# Designing a nanobody against a PqqD family protein

The target is a PqqD family protein from Brevundimonas sp.

Target sequence: MSIGGTARLARGKDVMAAVLDDTVMLMSAESDGYYGLDGVARAVWDRLETPATFDEVHAHLVAMFEHDPEAIRADLIAFVEDASAEGVLDVA

Starting nanobody, numbered sequentially along the chain: QVQLVETGGGLVQPGGSLRLSCTASGFNVKFLTMTWYRQAPGKQRELVAVIEYFGSITNYTDSVRGRFTISRDNTKNMVYLQMNSLKPEDTAVYYCNVYGSDSWGQGTQVTVSS

Structure prediction before any mutation:
């Protein structure tokens, strides 16, 4: 399964967030779940302070991290799917 | 409140292989960076390997680079350490953890000896 590059990504609507050092702690009212984000996953969350397309987020990560762009793309797809399922992100 | 259970340790000969597993529960660590540490008798606990949720992003201490591979299965909330070309200096108790956490499991003993 692949998410199209023009898919619009945003933070989940009912997610409360608090920053603790290098980790963003999230609580979803929708899932009653608690999550922590760090590393590149945290960078995605930070970038989505304003909504963006998948391609925009991917380009942001490629510019920020010296890592294989194709590997980043594959991992970003998986992250968006998992985070959307947990209510952490919205995909349109 | 993260509970960590390490398994897969044992006694192997030099040059042998082992695969360690780590199960995390009690808190959703799905999106967090996970680590393997080890502690040999009389030594401080040292970082061995690191893996982000973005599982292609990994790092290793120099003494294991090229011999050990960290991986994760985020659907099962599992982290693995494949240890190849084992040496006597790899003998230690191995622990997994959330990066930066001060909460430790019991660990799993790895002994490399002829």
């Amino acid at each position: 399964m692949s998410i199209g590059g023009t898919a619009r990504l945003a933070r989940g609507k009912d997610v409360m967030a608090a920053v603790l050092d290098d980790t963003v702690m999230l609580m979803s009212a929708e899932s009653d779940g608690y999550y922590g984000l760090d590393g590149v996953a945290r960078a995605v969350w930070d970038r989505l302070e304003t909504p963006a397309t998948f391609d925009e987020v991917h380009a942001h990560l490629v510019a920020m991290f010296e890592h294989d762009p194709e590997a980043i793309r594959a991992d970003l797809i998986a992250f968006v799917e998992d985070a959307s399922a947990e209510g952490v992100l919205d995909v349109a | 409140q993260v509970q960590l259970v390490e398994t897969g340790g044992g006694l192997v000969q030099p040059g042998g292989s082992l695969r360690l597993s780590c199960t995390a529960s009690g808190f959703n660590v799905k999106f967090l960076t996970m680590t393997w540490y080890r502690q040999a008798p009389g030594k401080q606990r040292e970082l061995v390997a690191v893996i982000e949720y973005f599982g292609s992003i990994t790092n290793y201490t120099d003494s294991v680079r090229g011999r050990f591979t960290i991986s994760r299965d985020n659907t099962k909330n599992m982290v693995y350490l494949q240890m190849n070309s084992l040496k006597p200096e790899d003998t230690a108790v191995y622990y997994c953890n959330v990066y930066g956490s001060d909460s430790w499991g019991q660990g799993t003993q790895v002994t490399v000896s002829s």

Nothing here is measured at the bench: every structure and every effect on binding is a model's prediction.

## Candidate 1: N28Y and F54V

The starting design is our first reference. Its N28, in CDR1, touches target Y35, while F54, in CDR2, sits among target V40, A41, L61, D75, L76 and F79. Under N28Y and F54V, predicted affinity drops sharply.

Y28 adds contact with target G33 and a backbone hydrogen bond with Y34, but V54 touches only D75. Emptying a largely hydrophobic pocket is the likelier culprit, though the changes aren't tested separately. Neither is kept.

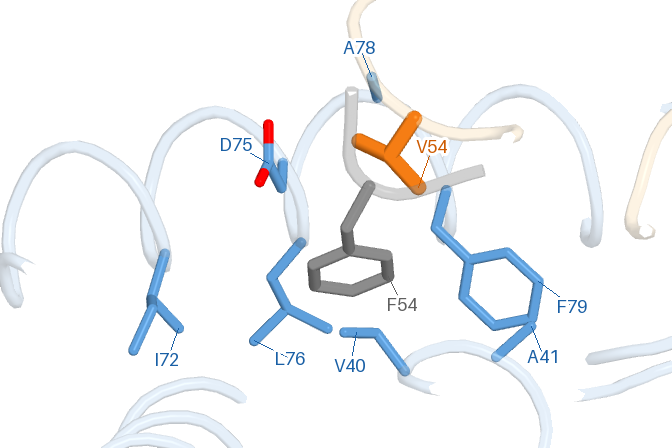
F54V near target V40, D75 and F79, with the old side chain gray, the new one orange and target residues blue. Dashes in these pictures mark polar contacts in a single prediction; a bond that most other predictions lack is treated as absent in the text.

## Candidate 2: Y99R

Binder Y99, in CDR3, has no lasting contact with the target. Here's what Y99R does: it raises predicted affinity.

R99 forms salt bridges with target D22 and D38. A long, positively charged side chain seems well suited to these acidic loop residues. This becomes the reference.

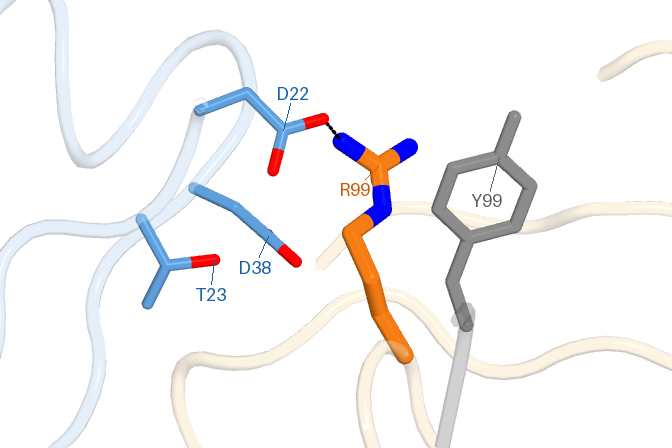
Y99R with target D22, T23 and D38.

## Candidate 3: E52L

In CDR2, E52 rests against target G39 and hydrogen-bonds to the backbone of V40. The predicted binding verdict on E52L: much worse.

The model can't place this candidate reliably, so its contacts are unknown. Leucine's side chain cannot accept a hydrogen bond, which may be the problem.

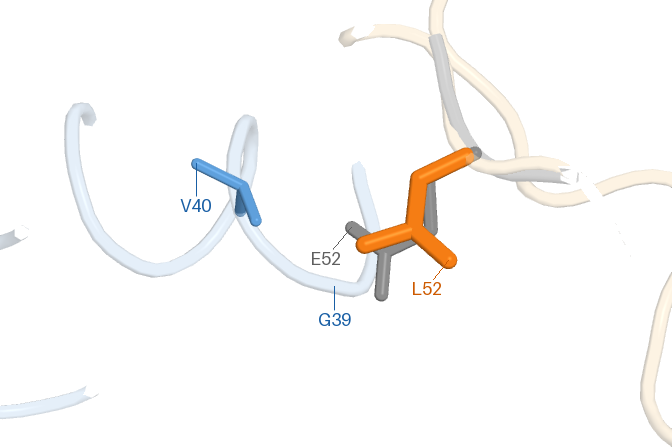
E52L with target G39 and V40.

## Candidate 4: E52I

Isoleucine replaces the same glutamate, beside target G39 and V40. With E52I, the nanobody is predicted to bind less tightly.

I52 makes no consistent contact. Binder Y53 also loses its hydrogen bond to target A78, and F54 loses touch with target A41 and L61. The glutamate, which stays, probably helps seat the whole loop.

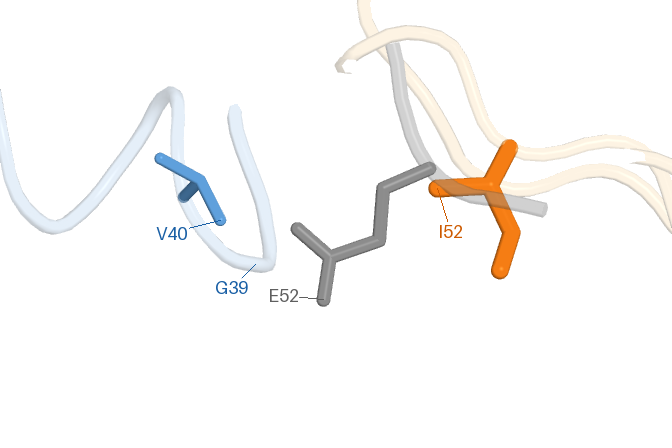
E52I beside target G39 and V40.

## Candidate 5: F54E

Binder F54, in the pocket lined by target V40, L61, L76 and F79, becomes glutamate. Relative to the reference, F54E is expected to be very detrimental to binding.

No trustworthy pose emerges. Burying a negative charge among greasy side chains, next to the target's acidic D75, is plausibly too costly.

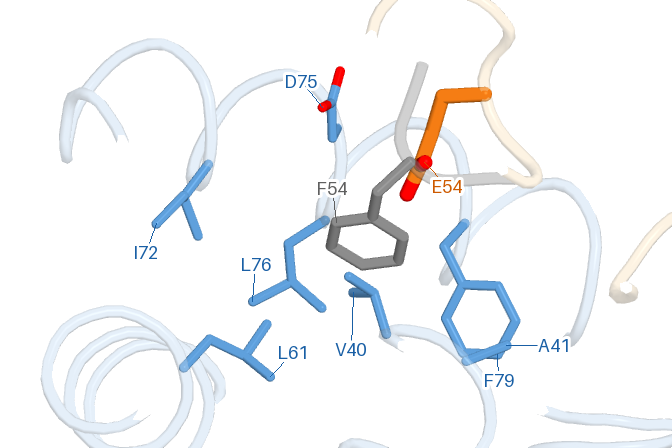
F54E with target V40, L61, D75, L76 and F79.

## Candidate 6: L32F

In CDR1, L32 lies along target G36, L37 and D38. Under L32F, computed affinity goes down.

F32 touches target M25, Y35 and G36, giving up L37 and D38. Binder R99 loses its salt bridge to target D22, and Y53 its hydrogen bond to target A78. The bulkier ring may nudge the nanobody out of position.

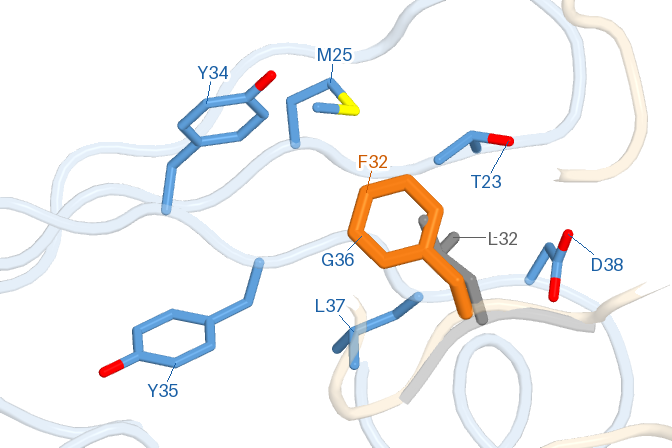
L32F with target M25 and the stretch from Y34 to D38.

## Candidate 7: L32Y and R99P

Binder L32 covers target G36 through D38, while R99 pairs with target D22 and D38. Here's what L32Y and R99P do together: they greatly lower predicted affinity.

Y32 contacts only target G36, and P99 just grazes D38. Proline cannot form salt bridges and tyrosine may fit poorly, but this pairing can't divide the blame.

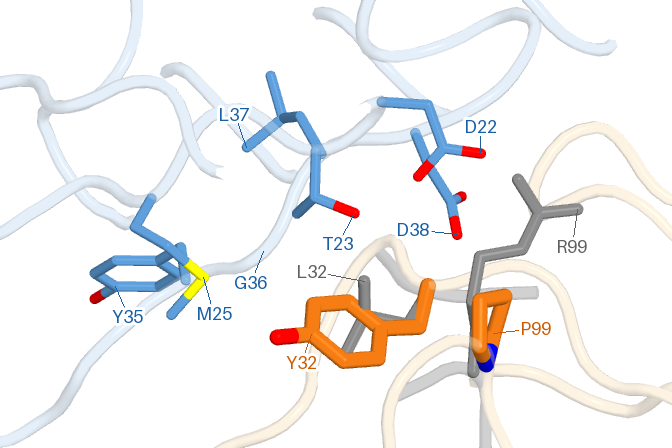
L32Y and R99P with target D22, G36, L37 and D38.

## Candidate 8: F54L

Leucine replaces binder F54, whose ring reaches target L61 and L76. The modelled binding verdict: much worse.

L54 retains target V40, A41, D75 and F79 but loses L61 and L76, and binder G55 loses its backbone hydrogen bond to target D75. Being hydrophobic is apparently not enough here: the side chain must also fill the pocket.

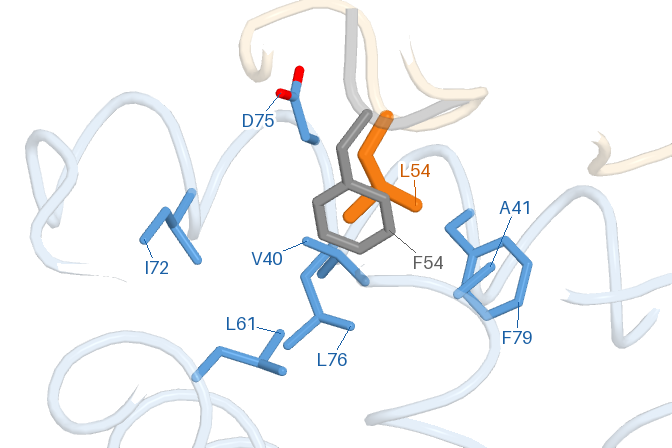
F54L among target V40, A41, L61, L76 and F79.

## Candidate 9: F54K

Lysine takes the place of the same ring, amid target V40, D75 and F79. With F54K, the nanobody is predicted to bind far less tightly.

Its placement on the target is uncertain. Lysine could in principle pair with target D75, but that probably cannot repay the cost of stripping water from its charge and losing the ring.

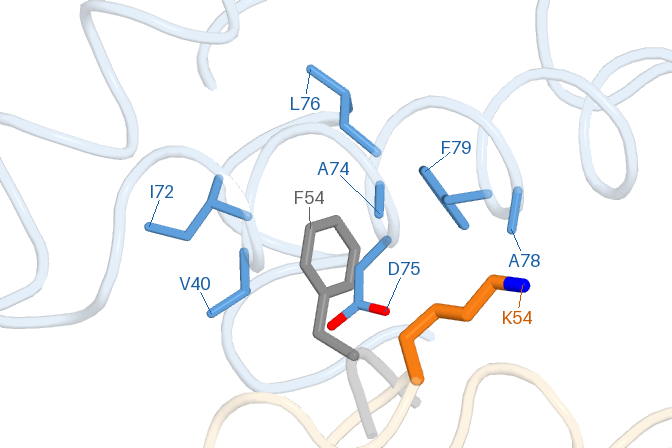
F54K laid onto the reference's pose, with target V40, D75, L76 and F79.

## Candidate 10: L32H

Binder L32, against target G36, L37 and D38, becomes histidine. Compared with the reference, L32H is expected to hurt binding.

H32 gains a hydrogen bond to target D38 but leaves L37. As with phenylalanine, the binder's bonds to target D22 and A78 disappear. Leucine seems to fit this strand better than the rings do, so it stays.

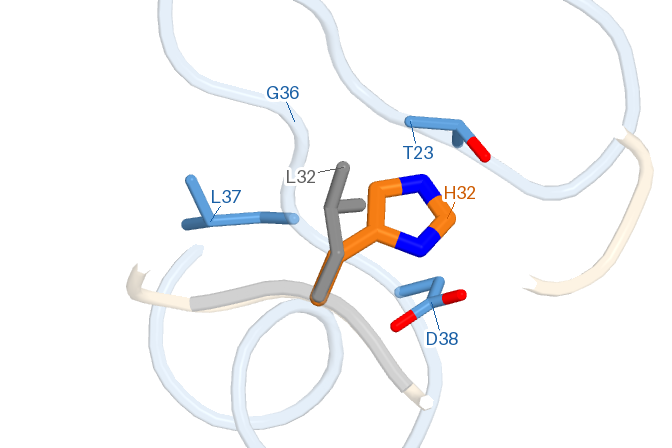
L32H with target T23, G36, L37 and D38.

## Candidate 11: F31V

In CDR1, F31 sits between the target's strand residues Y35 and L37 and helix residues F79, D82 and A83. Under F31V, predicted affinity falls steeply.

V31 still touches target Y35, L37 and F79, but not D82 or A83. Valine is probably too short to fill the space between strand and helix.

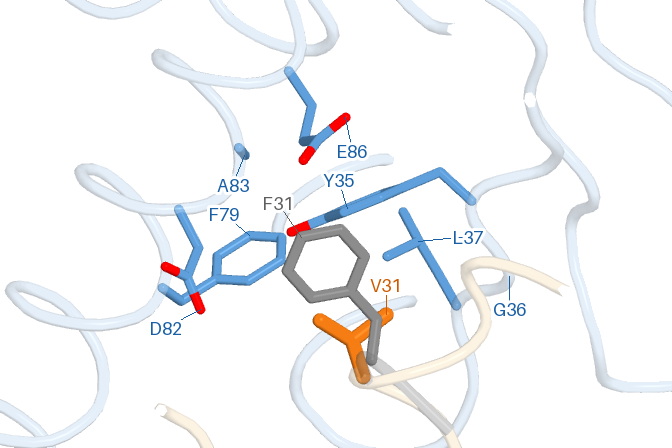
F31V with target Y35, L37, F79, D82 and A83.

## Candidate 12: I57F

In CDR2, I57 leans on target V40 and H67. Here's what I57F does to the nanobody: it raises computed affinity.

F57 keeps those partners and adds target F65 and I72, while binder F31 picks up target E86. The larger ring likely covers a hydrophobic patch that isoleucine only partly reaches. I57F joins Y99R in the reference.

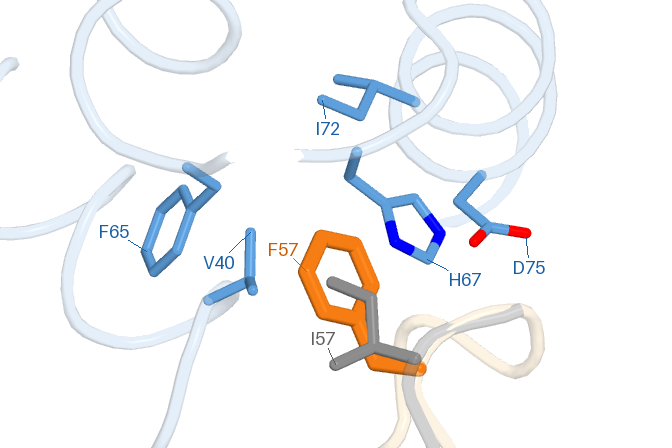
I57F with target V40, F65, H67 and I72.

## Candidate 13: T33L

In CDR1, T33 hydrogen-bonds to target D38 through both backbone and side chain. The predicted binding verdict on T33L: worse.

Only the backbone bond survives. Leucine has no hydroxyl to offer the aspartate, which probably explains the decline.

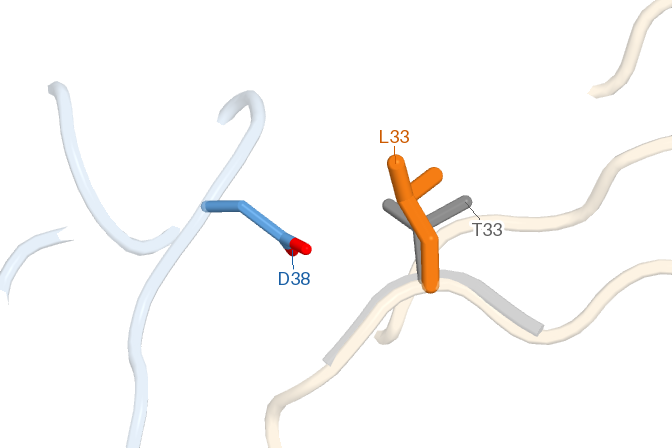
T33L beside target D38.

## Candidate 14: F57L

Binder F57 contacts target V40, F65, H67 and I72. With F57L, the nanobody appears in the model to bind less tightly.

L57 misses target I72, and other binder residues lose contacts with target A41, A78 and E86. The ring's extra reach seems to matter, perhaps also steadying its neighbors.

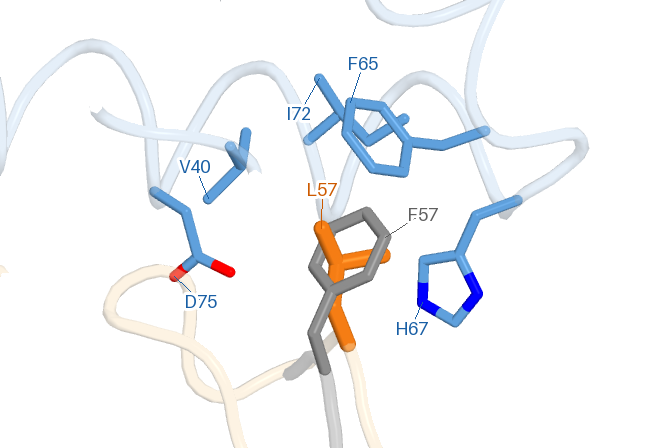
F57L with target V40, F65, H67 and I72.

## Candidate 15: F57S

Serine replaces binder F57 on that same patch, around target F65 and H67. Relative to the reference, F57S is expected to harm binding severely.

S57 has no persistent partner, and binder S56 loses its hydrogen bonds to target H67. A small polar residue presumably leaves the patch bare and loosens the loop.

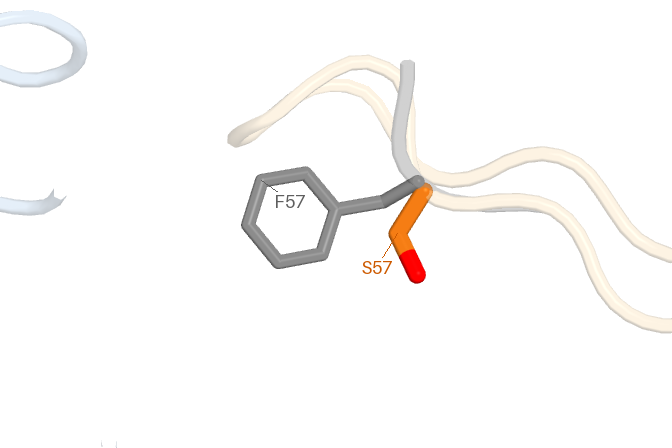
F57S, with the reference laid onto the new pose and no target residue close enough to draw.

## Candidate 16: V29T

V29 belongs to CDR1 but doesn't consistently touch the target. Under V29T, predicted affinity holds roughly steady.

T29 doesn't engage the target either, so swapping similarly shaped side chains probably matters little here. The reference keeps valine.

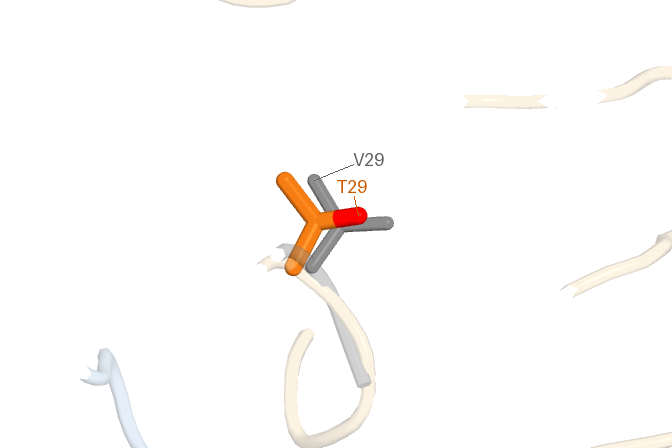
V29T, with no target residue near enough to show.

## Candidate 17: K30I and Y53R

In CDR1, K30 forms a salt bridge with target E86. In CDR2, Y53 rests on target F79 and D82, hydrogen-bonding to D82 and the backbone of A78. Here's what K30I and Y53R do together: they raise predicted affinity.

I30 trades the salt bridge for contact with target Y35 and D82. R53 keeps the bond to target A78, adds A41 and forms a salt bridge with D82. Either the added packing or the new charge pair could drive the gain. Both changes enter the reference.

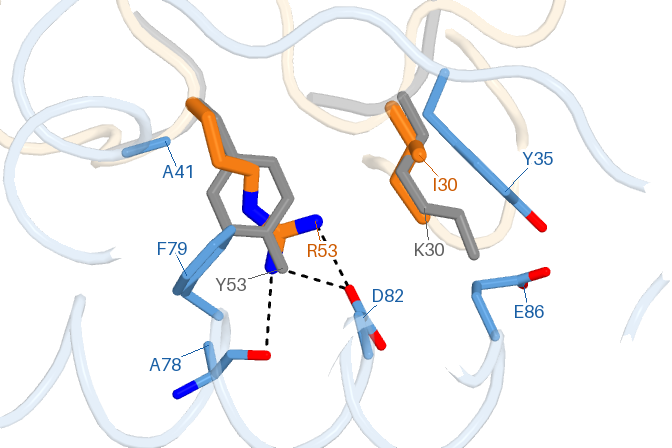
Y53R and K30I with target Y35, A41, A78, D82 and E86.

## Candidate 18: N28R and R53Y

Binder N28 touches target Y35, and R53 engages target A41, A78, F79 and D82. The computed binding verdict on N28R with R53Y: worse.

R28 finds a salt bridge with target E86. Y53, however, loses target A41 and A78 and holds D82 without a charge pair, while binder F27 and I30 slip off target Y35. That fits a preference for arginine at 53, though N28R may share the blame.

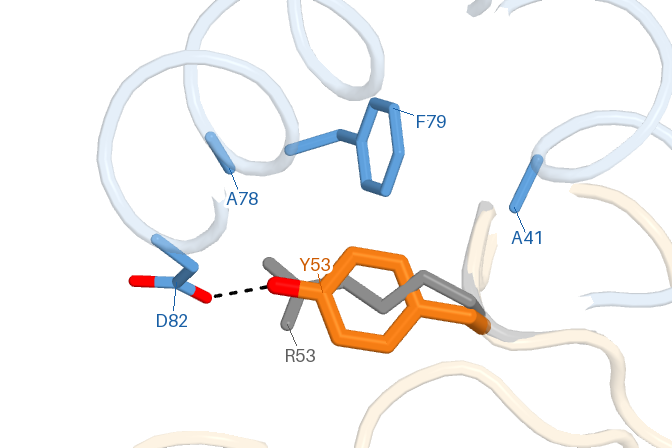
R53Y with target A41, A78, F79 and D82.

## Candidate 19: I30T and F57L

Binder I30 lies against target Y35 and D82, and F57 against target V40, F65, H67 and I72. With I30T and F57L, the nanobody is predicted to bind less tightly.

T30 drops out of contact, L57 again misses target I72, and binder R53 loses its bond to target A78. F57L was unfavorable alone, so it may explain the result; the share owed to I30T is unclear.

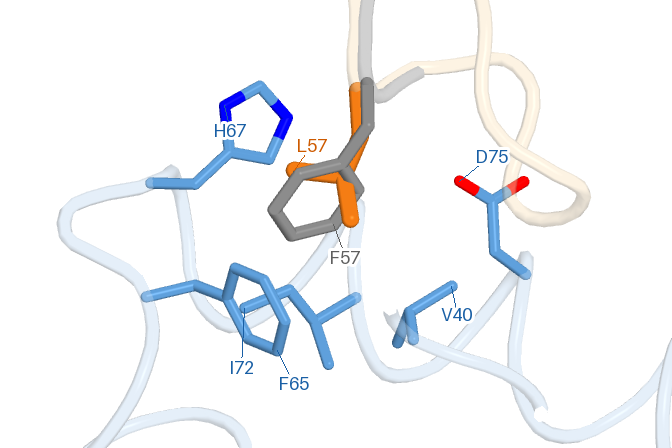
F57L near target V40, F65, H67, I72 and D75.

## What this target wants

The best design is candidate 17, carrying K30I, Y53R, I57F and Y99R. It is predicted to bind far better than the start, with a confidently modelled interface.

Final sequence: QVQLVETGGGLVQPGGSLRLSCTASGFNVIFLTMTWYRQAPGKQRELVAVIERFGSFTNYTDSVRGRFTISRDNTKNMVYLQMNSLKPEDTAVYYCNVRGSDSWGQGTQVTVSS

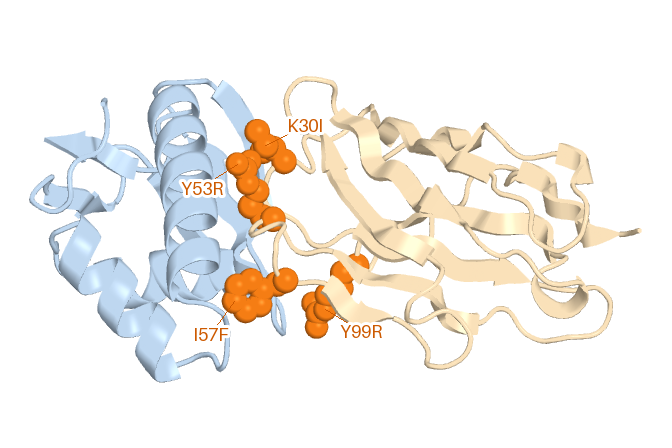
The final complex, with the target pale blue, the binder pale orange and side chains that differ from the start as orange spheres.

The predictions favor phenylalanine anchors on the binder: F54 in the pocket reaching target L61 and L76, F31 between strand and helix, and F57 on the patch around target F65 and I72. Smaller side chains fare worse at each, as does either charge at 54.

Around them, the predictions favor well-placed polar groups: binder E52 for the backbone of target V40, and binder T33 for target D38. Arginine seems to suit the acidic surroundings. Binder R53 pairs with target D82, though its gain is seen only alongside I30. Binder R99 helps when introduced, but its salt bridges are not among the final model's stable contacts, so its role is less certain.

The modelling argues against rings in place of binder L32, and against hydrophobic replacements at 33 and 52. A new hydrogen bond or salt bridge is no guarantee of progress when it comes at the expense of the surrounding fit.